The target was a YgiT-type zinc finger domain-containing protein from Paenibacillus, possibly a single domain of the full protein. Its binding site combined a helix, running from Met104 to Glu115 and bearing several glutamates, with neighbouring strands and loops that included Tyr54 to His59, Glu71 to Ile74 and Ser99 to Asn103.

Target sequence: MALNSDSLSSLNLTEEELIMLKIKAAMYTNGDTQEYIKGLILSDKRSVPDYKAYCTSCHDVKEMISVNRNEEFILSECESSMRVVVESVPKHKCSKCGSITSNMKLSAAIEEALETKLPNMRSDEKIPFQVLVS

Starting binder, a 93-residue minibinder: SNPLYLSDEELKKKIMRQLRRARREYSDDILEIVDEGREEGDLEAAVEFLRDQFNHLFEEYVEWAAERHGASLEKVIEMLKELLEEVIDEIVN

Modelled complex:
Amino acid sequence: MALNSDSLSSLNLTEEELIMLKIKAAMYTNGDTQEYIKGLILSDKRSVPDYKAYCTSCHDVKEMISVNRNEEFILSECESSMRVVVESVPKHKCSKCGSITSNMKLSAAIEEALETKLPNMRSDEKIPFQVLVS
Amino acid sequence: SNPLYLSDEELKKKIMRQLRRARREYSDDILEIVDEGREEGDLEAAVEFLRDQFNHLFEEYVEWAAERHGASLEKVIEMLKELLEEVIDEIVN
């Protein structure tokens, strides 16, 4: 994410929020807004929330409970595929039927992160999710 | 935000990866649906049900992918429709 003034305007920050960002950067990173935001991203330890979402097994919107499961990613499209297991990926479990659904936006983002590491990876490697995102 | 702009071919490859992951994740459910359709002599109904389930599953993903890659939502939806038919064909044939 680019943190110049044009990039920040795309986030629709209010004037007050922008002023607060400048104050916090001054306090914690000597005015370096990019370093401040990068530090927040890397230090975010919040729990993954429960939410309401469509359950494909119930065919209806249900309460979904946050759980962690291993997820397999298949990379390297046409030549030779590389299989990587990411351990403890956040997923959601239907509170009614127990069906587990992947967060497809998260899975796509994990795939992009793995692709940046592809030259240094071996097939059948296992990577803890928290290692990938820390 | 800075989209990761992709060619149509590259974007289709990413969409197809997600479709194939979903197929693997829900393989038992998909098999049951197809088997019931064949037993009842109504494979077309099973295919329509699969299509609807995949469209529900991908509803939020197409919005995300359009924004992530700087493509119109309509374009990504059309790509999904085309690729989903390929995946369904692989499932039933």
């Amino acid at each position: 994410m680019a943190l110049n003034s044009d990039s920040l305007s795309s986030l629709n920050l209010t004037e007050e929020e922008l002023i607060m960002l400048k104050i916090k950067a001054a306090m914690y990173t000597n005015g370096d807004t990019q370093e401040y935001i990068k530090g927040l991203i890397l230090s975010d330890k919040r729990s993954v929330p429960d939410y309401k979402a469509y359950c494909t097994s119930c065919h209806d919107v249900k309460e979904m409970i946050s759980v962690n499961r291993n997820e397999e990613f298949i990379l390297s499209e046409c030549e030779s595929s590389m299989r990587v297991v990411v351990e403890s990926v956040p997923k959601h479990k239907c509170s009614k039927c127990g069906s587990i659904t992947s967060n497809m936006k998260l899975s796509a983002a994990i795939e992009e992160a793995l692709e940046t590491k592809l030259p240094n990876m071996r097939s059948d490697e296992k990577i803890p999710f928290q290692v990938l995102v820390s | 935000s800075n989209p990761l702009y992709l060619s149509d071919e590259e974007l289709k490859k990413k969409i197809m990866r997600q479709l194939r992951r979903a197929r693997r994740e829900y393989s038992d459910d998909i098999l049951e649906i197809v088997d019931e359709g064949r037993e009842e002599g109504d494979l077309e109904a099973a295919v329509e049900f699969l299509r609807d389930q995949f469209n529900h599953l991908f509803e939020e993903y197409v919005e995300w992918a359009a924004e992530r890659h700087g493509a119109s939502l309509e374009k990504v939806i059309e790509m999904l429709k085309e690729l989903l038919e390929e995946v369904i064909d692989e499932i039933v044939n």

The binder met the target through its first two helices. Each design made a few swaps in the best binder so far, the incumbent, and was compared with it. All structures and binding effects here were computed, and none was measured.

The first design combined R21V and H56F, and predicted binding was weaker. In the binder's first helix, Arg21 had formed salt bridges with the target's Glu71 and Glu111 while lying against Phe73 and Ser107. In the second helix, His56 had rested on the target's Tyr54. Valine lacks arginine's reach and charge, a plausible cost, but the new complex could not be modelled reliably and neither swap could be singled out.

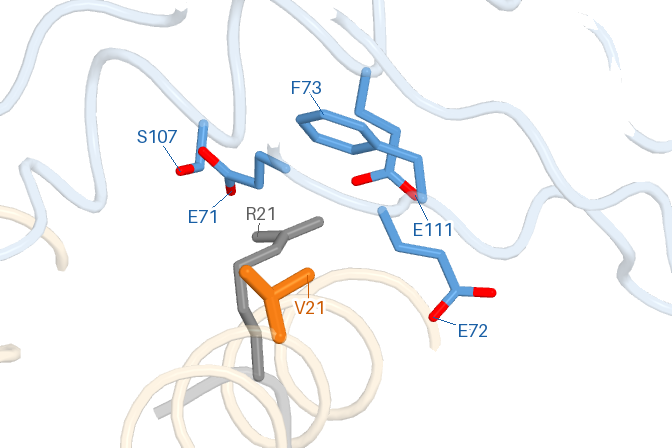
R21V beside the target's Glu71, Phe73, Ser107 and Glu111, with the old side chain gray, the new one orange and target residues blue. These views use one predicted model apiece and draw its polar contacts as dashes; the text goes by what most predictions agree on, which may be fewer bonds.

With L57V and R68M, the second design was expected to be a much stronger binder, and it became the incumbent. Both swaps lay in the second helix. Val57 kept leucine's contact with the target's Met104, while Met68 lay against the target's Glu112 where arginine had made a salt bridge. The binder's Lys14 now paired with that glutamate. A smaller side chain may have seated the helix better over Met104, though these modest changes do not explain so large a gain.

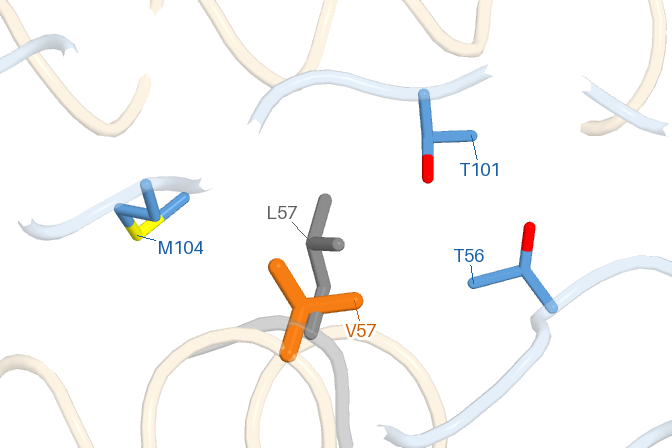
L57V with the target's Thr56, Thr101 and Met104.

S1V and R21M weakened predicted binding and were dropped. Binder position 1, in the opening loop, stayed clear of the target. Met21 touched the target's Phe73 but gave up arginine's contact with Ser107 and its salt bridge to Glu111. Nonpolar contact alone seemed a poor trade at a spot flanked by glutamates.

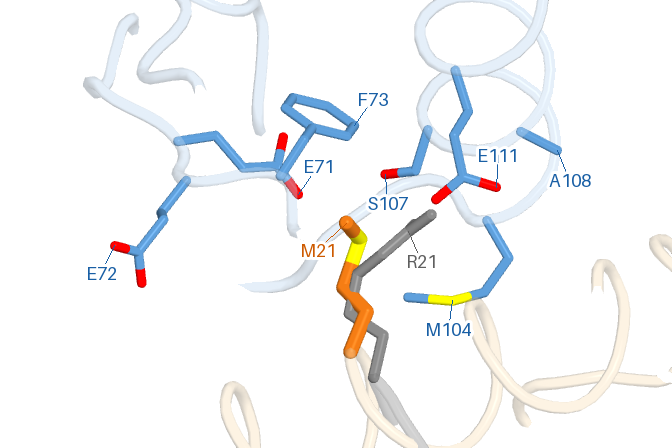
R21M among the target's Glu71, Phe73, Ser107 and Glu111.

The next design carried L4Q and R21H, was expected to be a stronger binder, and took over as incumbent. Neither leucine nor glutamine at loop position 4 engaged the target, which pointed to His21 as the likelier cause. Its ring lay against the target's Phe73 and Glu71 and hydrogen-bonded to the latter, apparently making up for the lost Glu111 salt bridge. Histidine offers a flat face and a polar edge, a combination that valine and methionine lack.

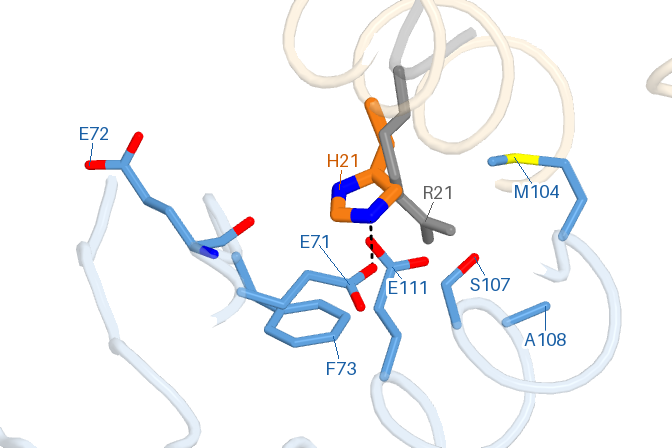
R21H near the target's Glu71, Phe73 and Glu111.

Predicted binding was much weaker after V57M, F58Y, Y61V and A66Q, so the incumbent stayed. The binder's Val57, Phe58 and Tyr61 had gathered around the target's Met104, with Tyr61 also reaching Ala108, while Ala66 lay outside the interface. No trustworthy arrangement emerged for the new complex. Lengthening one side chain, adding a hydroxyl to another and removing a ring may together have spoiled this hydrophobic cluster.

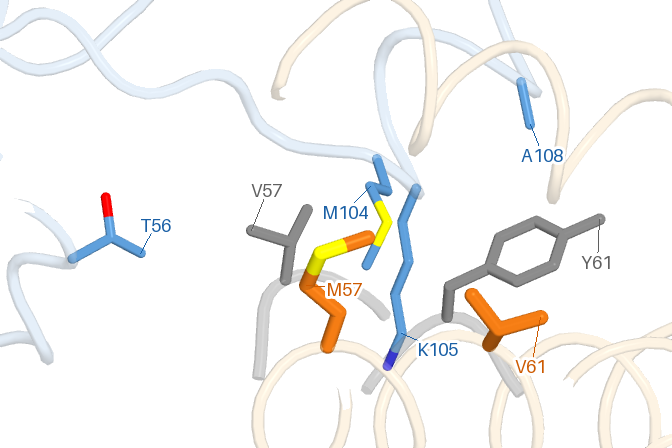
Y61V and V57M around the target's Met104, Lys105 and Ala108.

H21R, E25K, M68R and E74D together also gave a design expected to be a much weaker binder, and it was discarded. They removed His21's hold on the target's Glu71 and Phe73, Glu25's bonds to the target's Lys91 and Ser102, and Met68's contact with Glu112. The binder's Glu74, in its third helix, had no target partner. The new placement was too uncertain to read, although a lysine at 25 might have been repelled by Lys91.

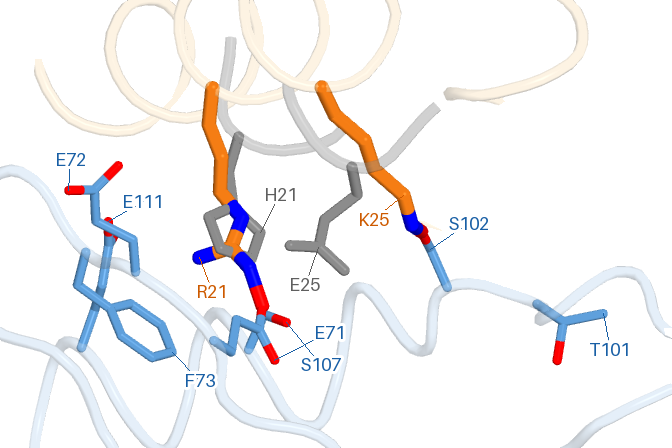
H21R and E25K with the target's Glu71, Phe73, Ser102 and Glu111.

The pair E25L and Q53M strengthened predicted binding and was carried forward. Despite its favorable polar bonds, the binder's Glu25 had sat close to the like-charged Glu71 of the target. Leucine kept contact there without the repulsion. In the second helix, Met53 rested against the target's Thr56, replacing glutamine's hydrogen bonds to Tyr54, His59 and the Thr56 backbone. The binder's Asp29 also gained hydrogen bonds to the target's Thr56 and Ser57. Relief of the charge clash was a plausible benefit, but the two swaps were not separated.

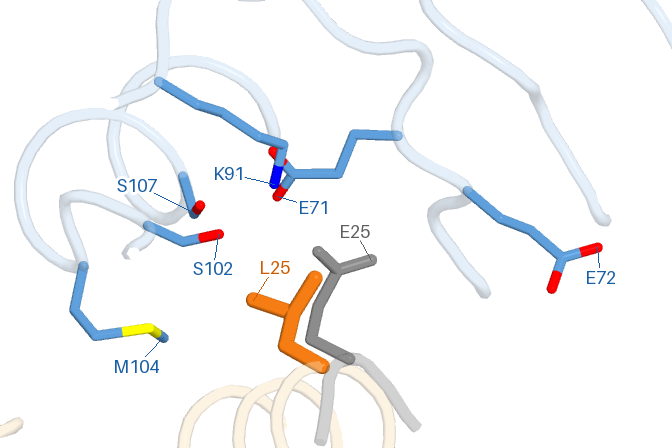
E25L beside the target's Glu71, Lys91, Ser102 and Met104.

The eighth design introduced Q18L, L31Q, E32A and M68R. It was expected to be a stronger binder and became the incumbent. In the first helix, Gln18 had touched the target's Ala108 and hydrogen-bonded to Glu111, whereas Leu18 spread across Met104, Ser107 and Ala108. The binder's Leu25 now reached Met104 too. Arg68 regained its salt bridge with the target's Glu112, and the binder's His69 added a hydrogen bond to that residue. Positions 31 and 32 made no lasting contact. Better cover of the hydrophobic patch probably helped, and arginine's return suggested that the second design's gain had owed more to Val57 than to Met68.

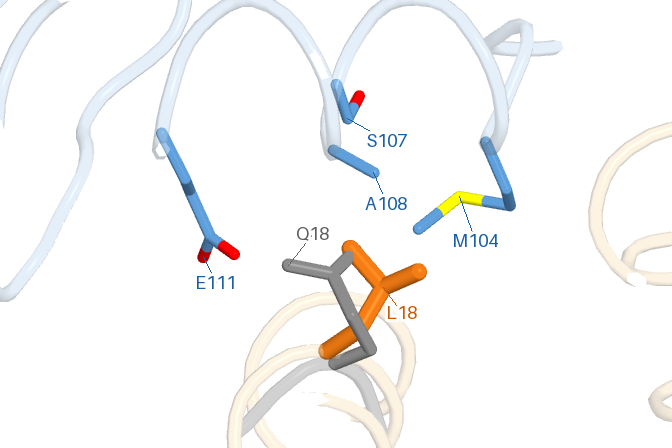
Q18L against the target's Met104, Ser107, Ala108 and Glu111.

Predicted binding became weaker with R17L and R68E, and neither was kept. Leu17, in the first helix, still touched the target's Glu111 but could not reproduce arginine's salt bridges to Glu111 and Glu115. Glu68 put a negative charge beside the target's Glu112, and His69's hydrogen bond disappeared. Both swaps made the binder a poorer electrostatic match for this acidic helix, which likely explained the result.

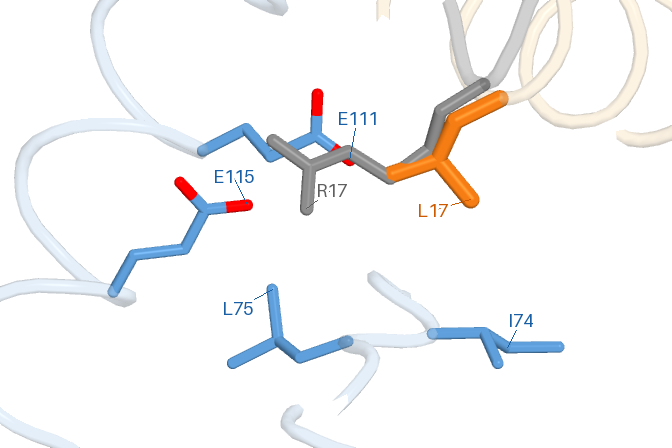
R17L with the target's Ile74, Leu75, Glu111 and Glu115.

The design bearing Y26Q and V57F was expected to be a weaker binder and was set aside. Tyr26, in the first helix, had lain against the target's Thr56 and hydrogen-bonded to the Ser102 backbone. Glutamine bonded to Ser102 and the Ile100 backbone but lost Thr56. The binder's Phe57 touched the target's Ser102 and made a backbone hydrogen bond with Met104 in place of valine's packing, while Leu25 lost Met104. The new polar bonds apparently did not repay the lost packing.

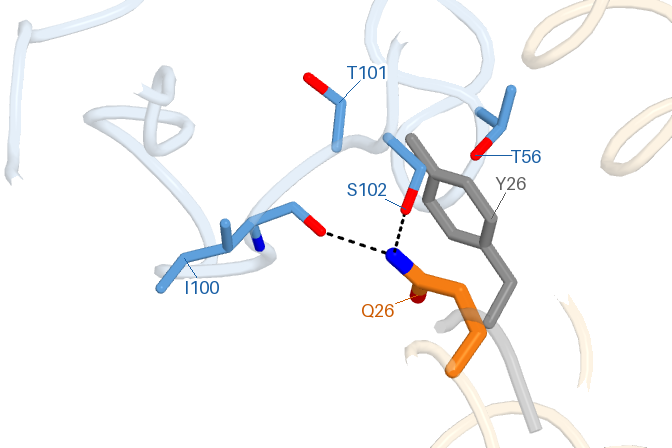
Y26Q near the target's Thr56, Ile100 and Ser102.

K14S and R17G left predicted binding much weaker, and the incumbent stood. The binder's Lys14 had paired with the target's Glu115, and Arg17 with Glu111 and Glu115. Neither small replacement reached the target. Farther away, the binder's Tyr61 lost contact with Met104 and Trp64 with Ala109. The basic pair probably anchored this end of the interface, and glycine may also have loosened the helix.

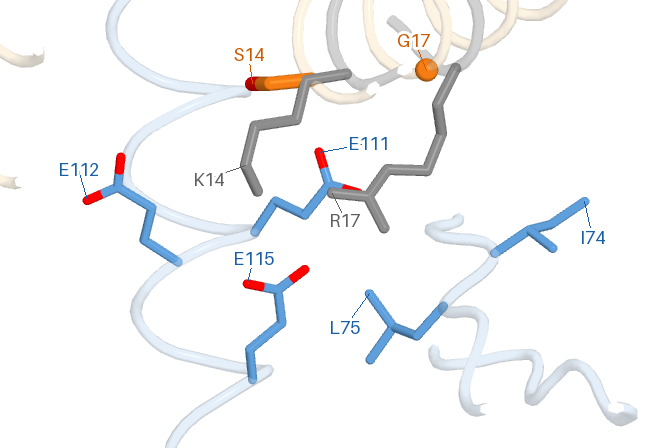
R17G and K14S opposite the target's Glu111, Glu112 and Glu115.

A much weaker binder was also expected from R17K, L18I, F58Y and H69I, so these swaps were dropped. Lys17 kept the salt bridge to the target's Glu111 but not to Glu115, which the binder's Lys14 lost as well. Ile18 no longer touched the target's Met104, Ser107 or Ala108, Tyr58 left Met104, and Ile69 could not hydrogen-bond to Glu112. The first three swaps look conservative, yet each cost contact, suggesting that shape and reach mattered as well as chemical class.

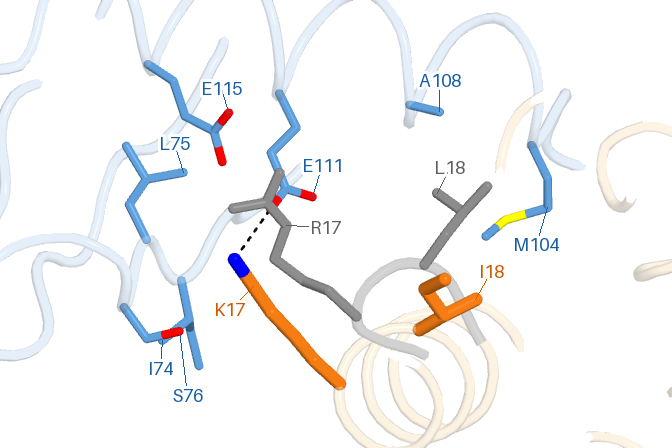
R17K and L18I with the target's Met104, Ala108, Glu111 and Glu115.

With H56R and W64Y, predicted binding was about the same, and the incumbent was retained. The binder's Arg56 lay against the target's Tyr54 as histidine had. Tyr64, also in the second helix, kept tryptophan's contact with the target's Lys105 but not with Ala108 or Ala109. Both positions seemed tolerant, unless one swap had offset the other.

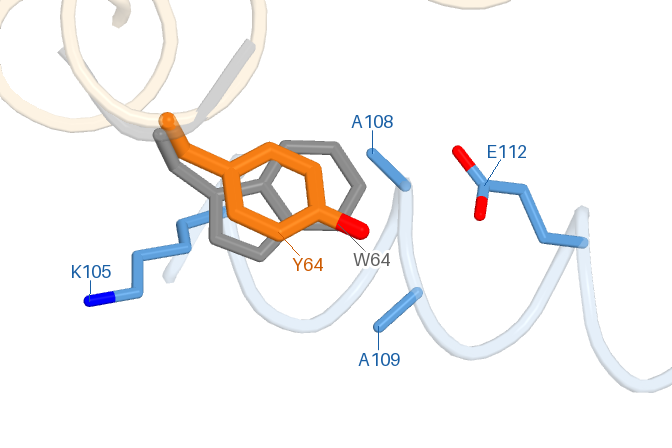
W64Y beside the target's Lys105, Ala108 and Ala109.

Swapping in K14D and D29Q produced a design expected to be a much weaker binder, which was not kept. Asp14 lost lysine's salt bridge to the target's Glu115 and brought negative charge toward an acidic surface. Farther along the first helix, Gln29 preserved the hydrogen bonds to the target's Thr56 and Ser57, though it and Tyr26 no longer nestled against Thr56. The charge reversal was the more obvious suspect, but it was not tested alone.

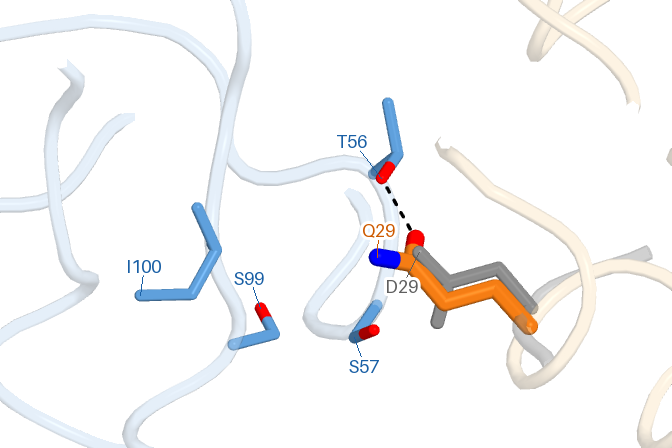
D29Q with the target's Thr56, Ser57, Ser99 and Ile100.

For Y26N and D29L, predicted binding was much weaker, and the incumbent again remained. The binder's Asn26 hydrogen-bonded to the target's Ser102 but lacked the ring that had covered Thr56. Leu29 only grazed the target's Thr56 and Ser57 and could not bond to them. This hydroxyl-bearing loop appeared to suit an aromatic ring alongside a polar partner.

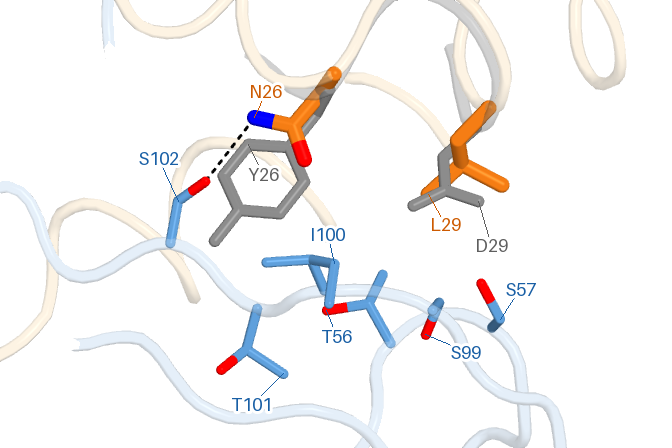
Y26N and D29L near the target's Thr56, Ser57 and Ser102.

The combination of K14R, L25E, Y61F and W64Y was expected to be a weaker binder and was dropped. The binder's Arg14 paired with the target's Glu112 as well as Glu115. Glu25 recovered its bonds to the target's Lys91 and Ser102, but it lost Met104 and again crowded the like-charged Glu71. Phe61 kept Ala108 while losing Met104 and Lys105, and Tyr64 touched only Lys105. Thinner cover of Met104 and renewed repulsion probably outweighed the added salt bridges.

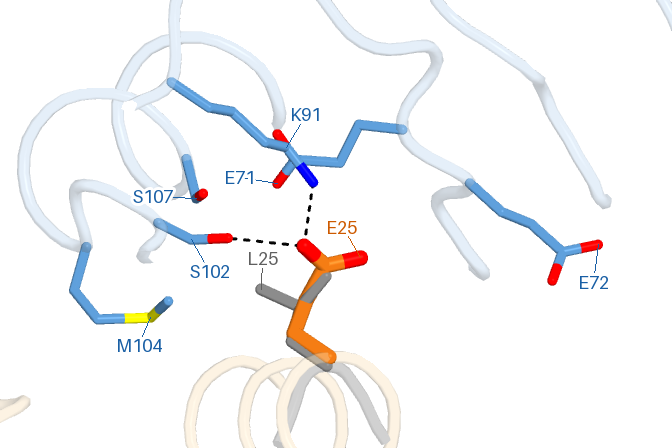
L25E among the target's Glu71, Lys91, Ser102 and Met104.

The eighth design was therefore the best overall, with predicted binding much stronger than at the start and a confidently modelled interface. It carried L4Q, Q18L, R21H, E25L, L31Q, E32A, Q53M and L57V, with position 68 back at its original arginine.

Final binder sequence: SNPQYLSDEELKKKIMRLLRHARRLYSDDIQAIVDEGREEGDLEAAVEFLRDMFNHVFEEYVEWAAERHGASLEKVIEMLKELLEEVIDEIVN

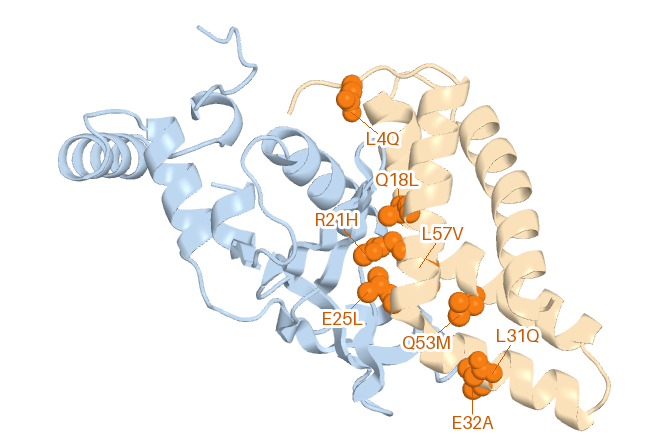
The whole final complex, with the target pale blue, the binder pale orange and side chains that differ from the start as orange spheres.

The predictions favored a binder that enclosed the target's Met104 and Ala108 in well-fitted, largely nonpolar side chains: Leu18, Leu25, a compact Val57, and the rings of Phe58 and Tyr61. They favored long basic side chains facing the target's Glu111, Glu112 and Glu115, especially Lys14 and Arg17, with Arg68 a suitable partner for Glu112. Elsewhere, the binder's His21 suited the target's Glu71 and Phe73, while Tyr26, Asp29 and Met53 suited the loop around the target's Thr56. Binder positions 56 and 64 appeared more forgiving.

Because swaps always came in groups, these preferences remain inferences. The predictions argued against acidic residues at binder positions 14, 25 and 68, stripping charge from 17, purely nonpolar side chains at 21 or 29, removing the ring at 26 or 61, and adding bulk or a hydroxyl at 57 and 58.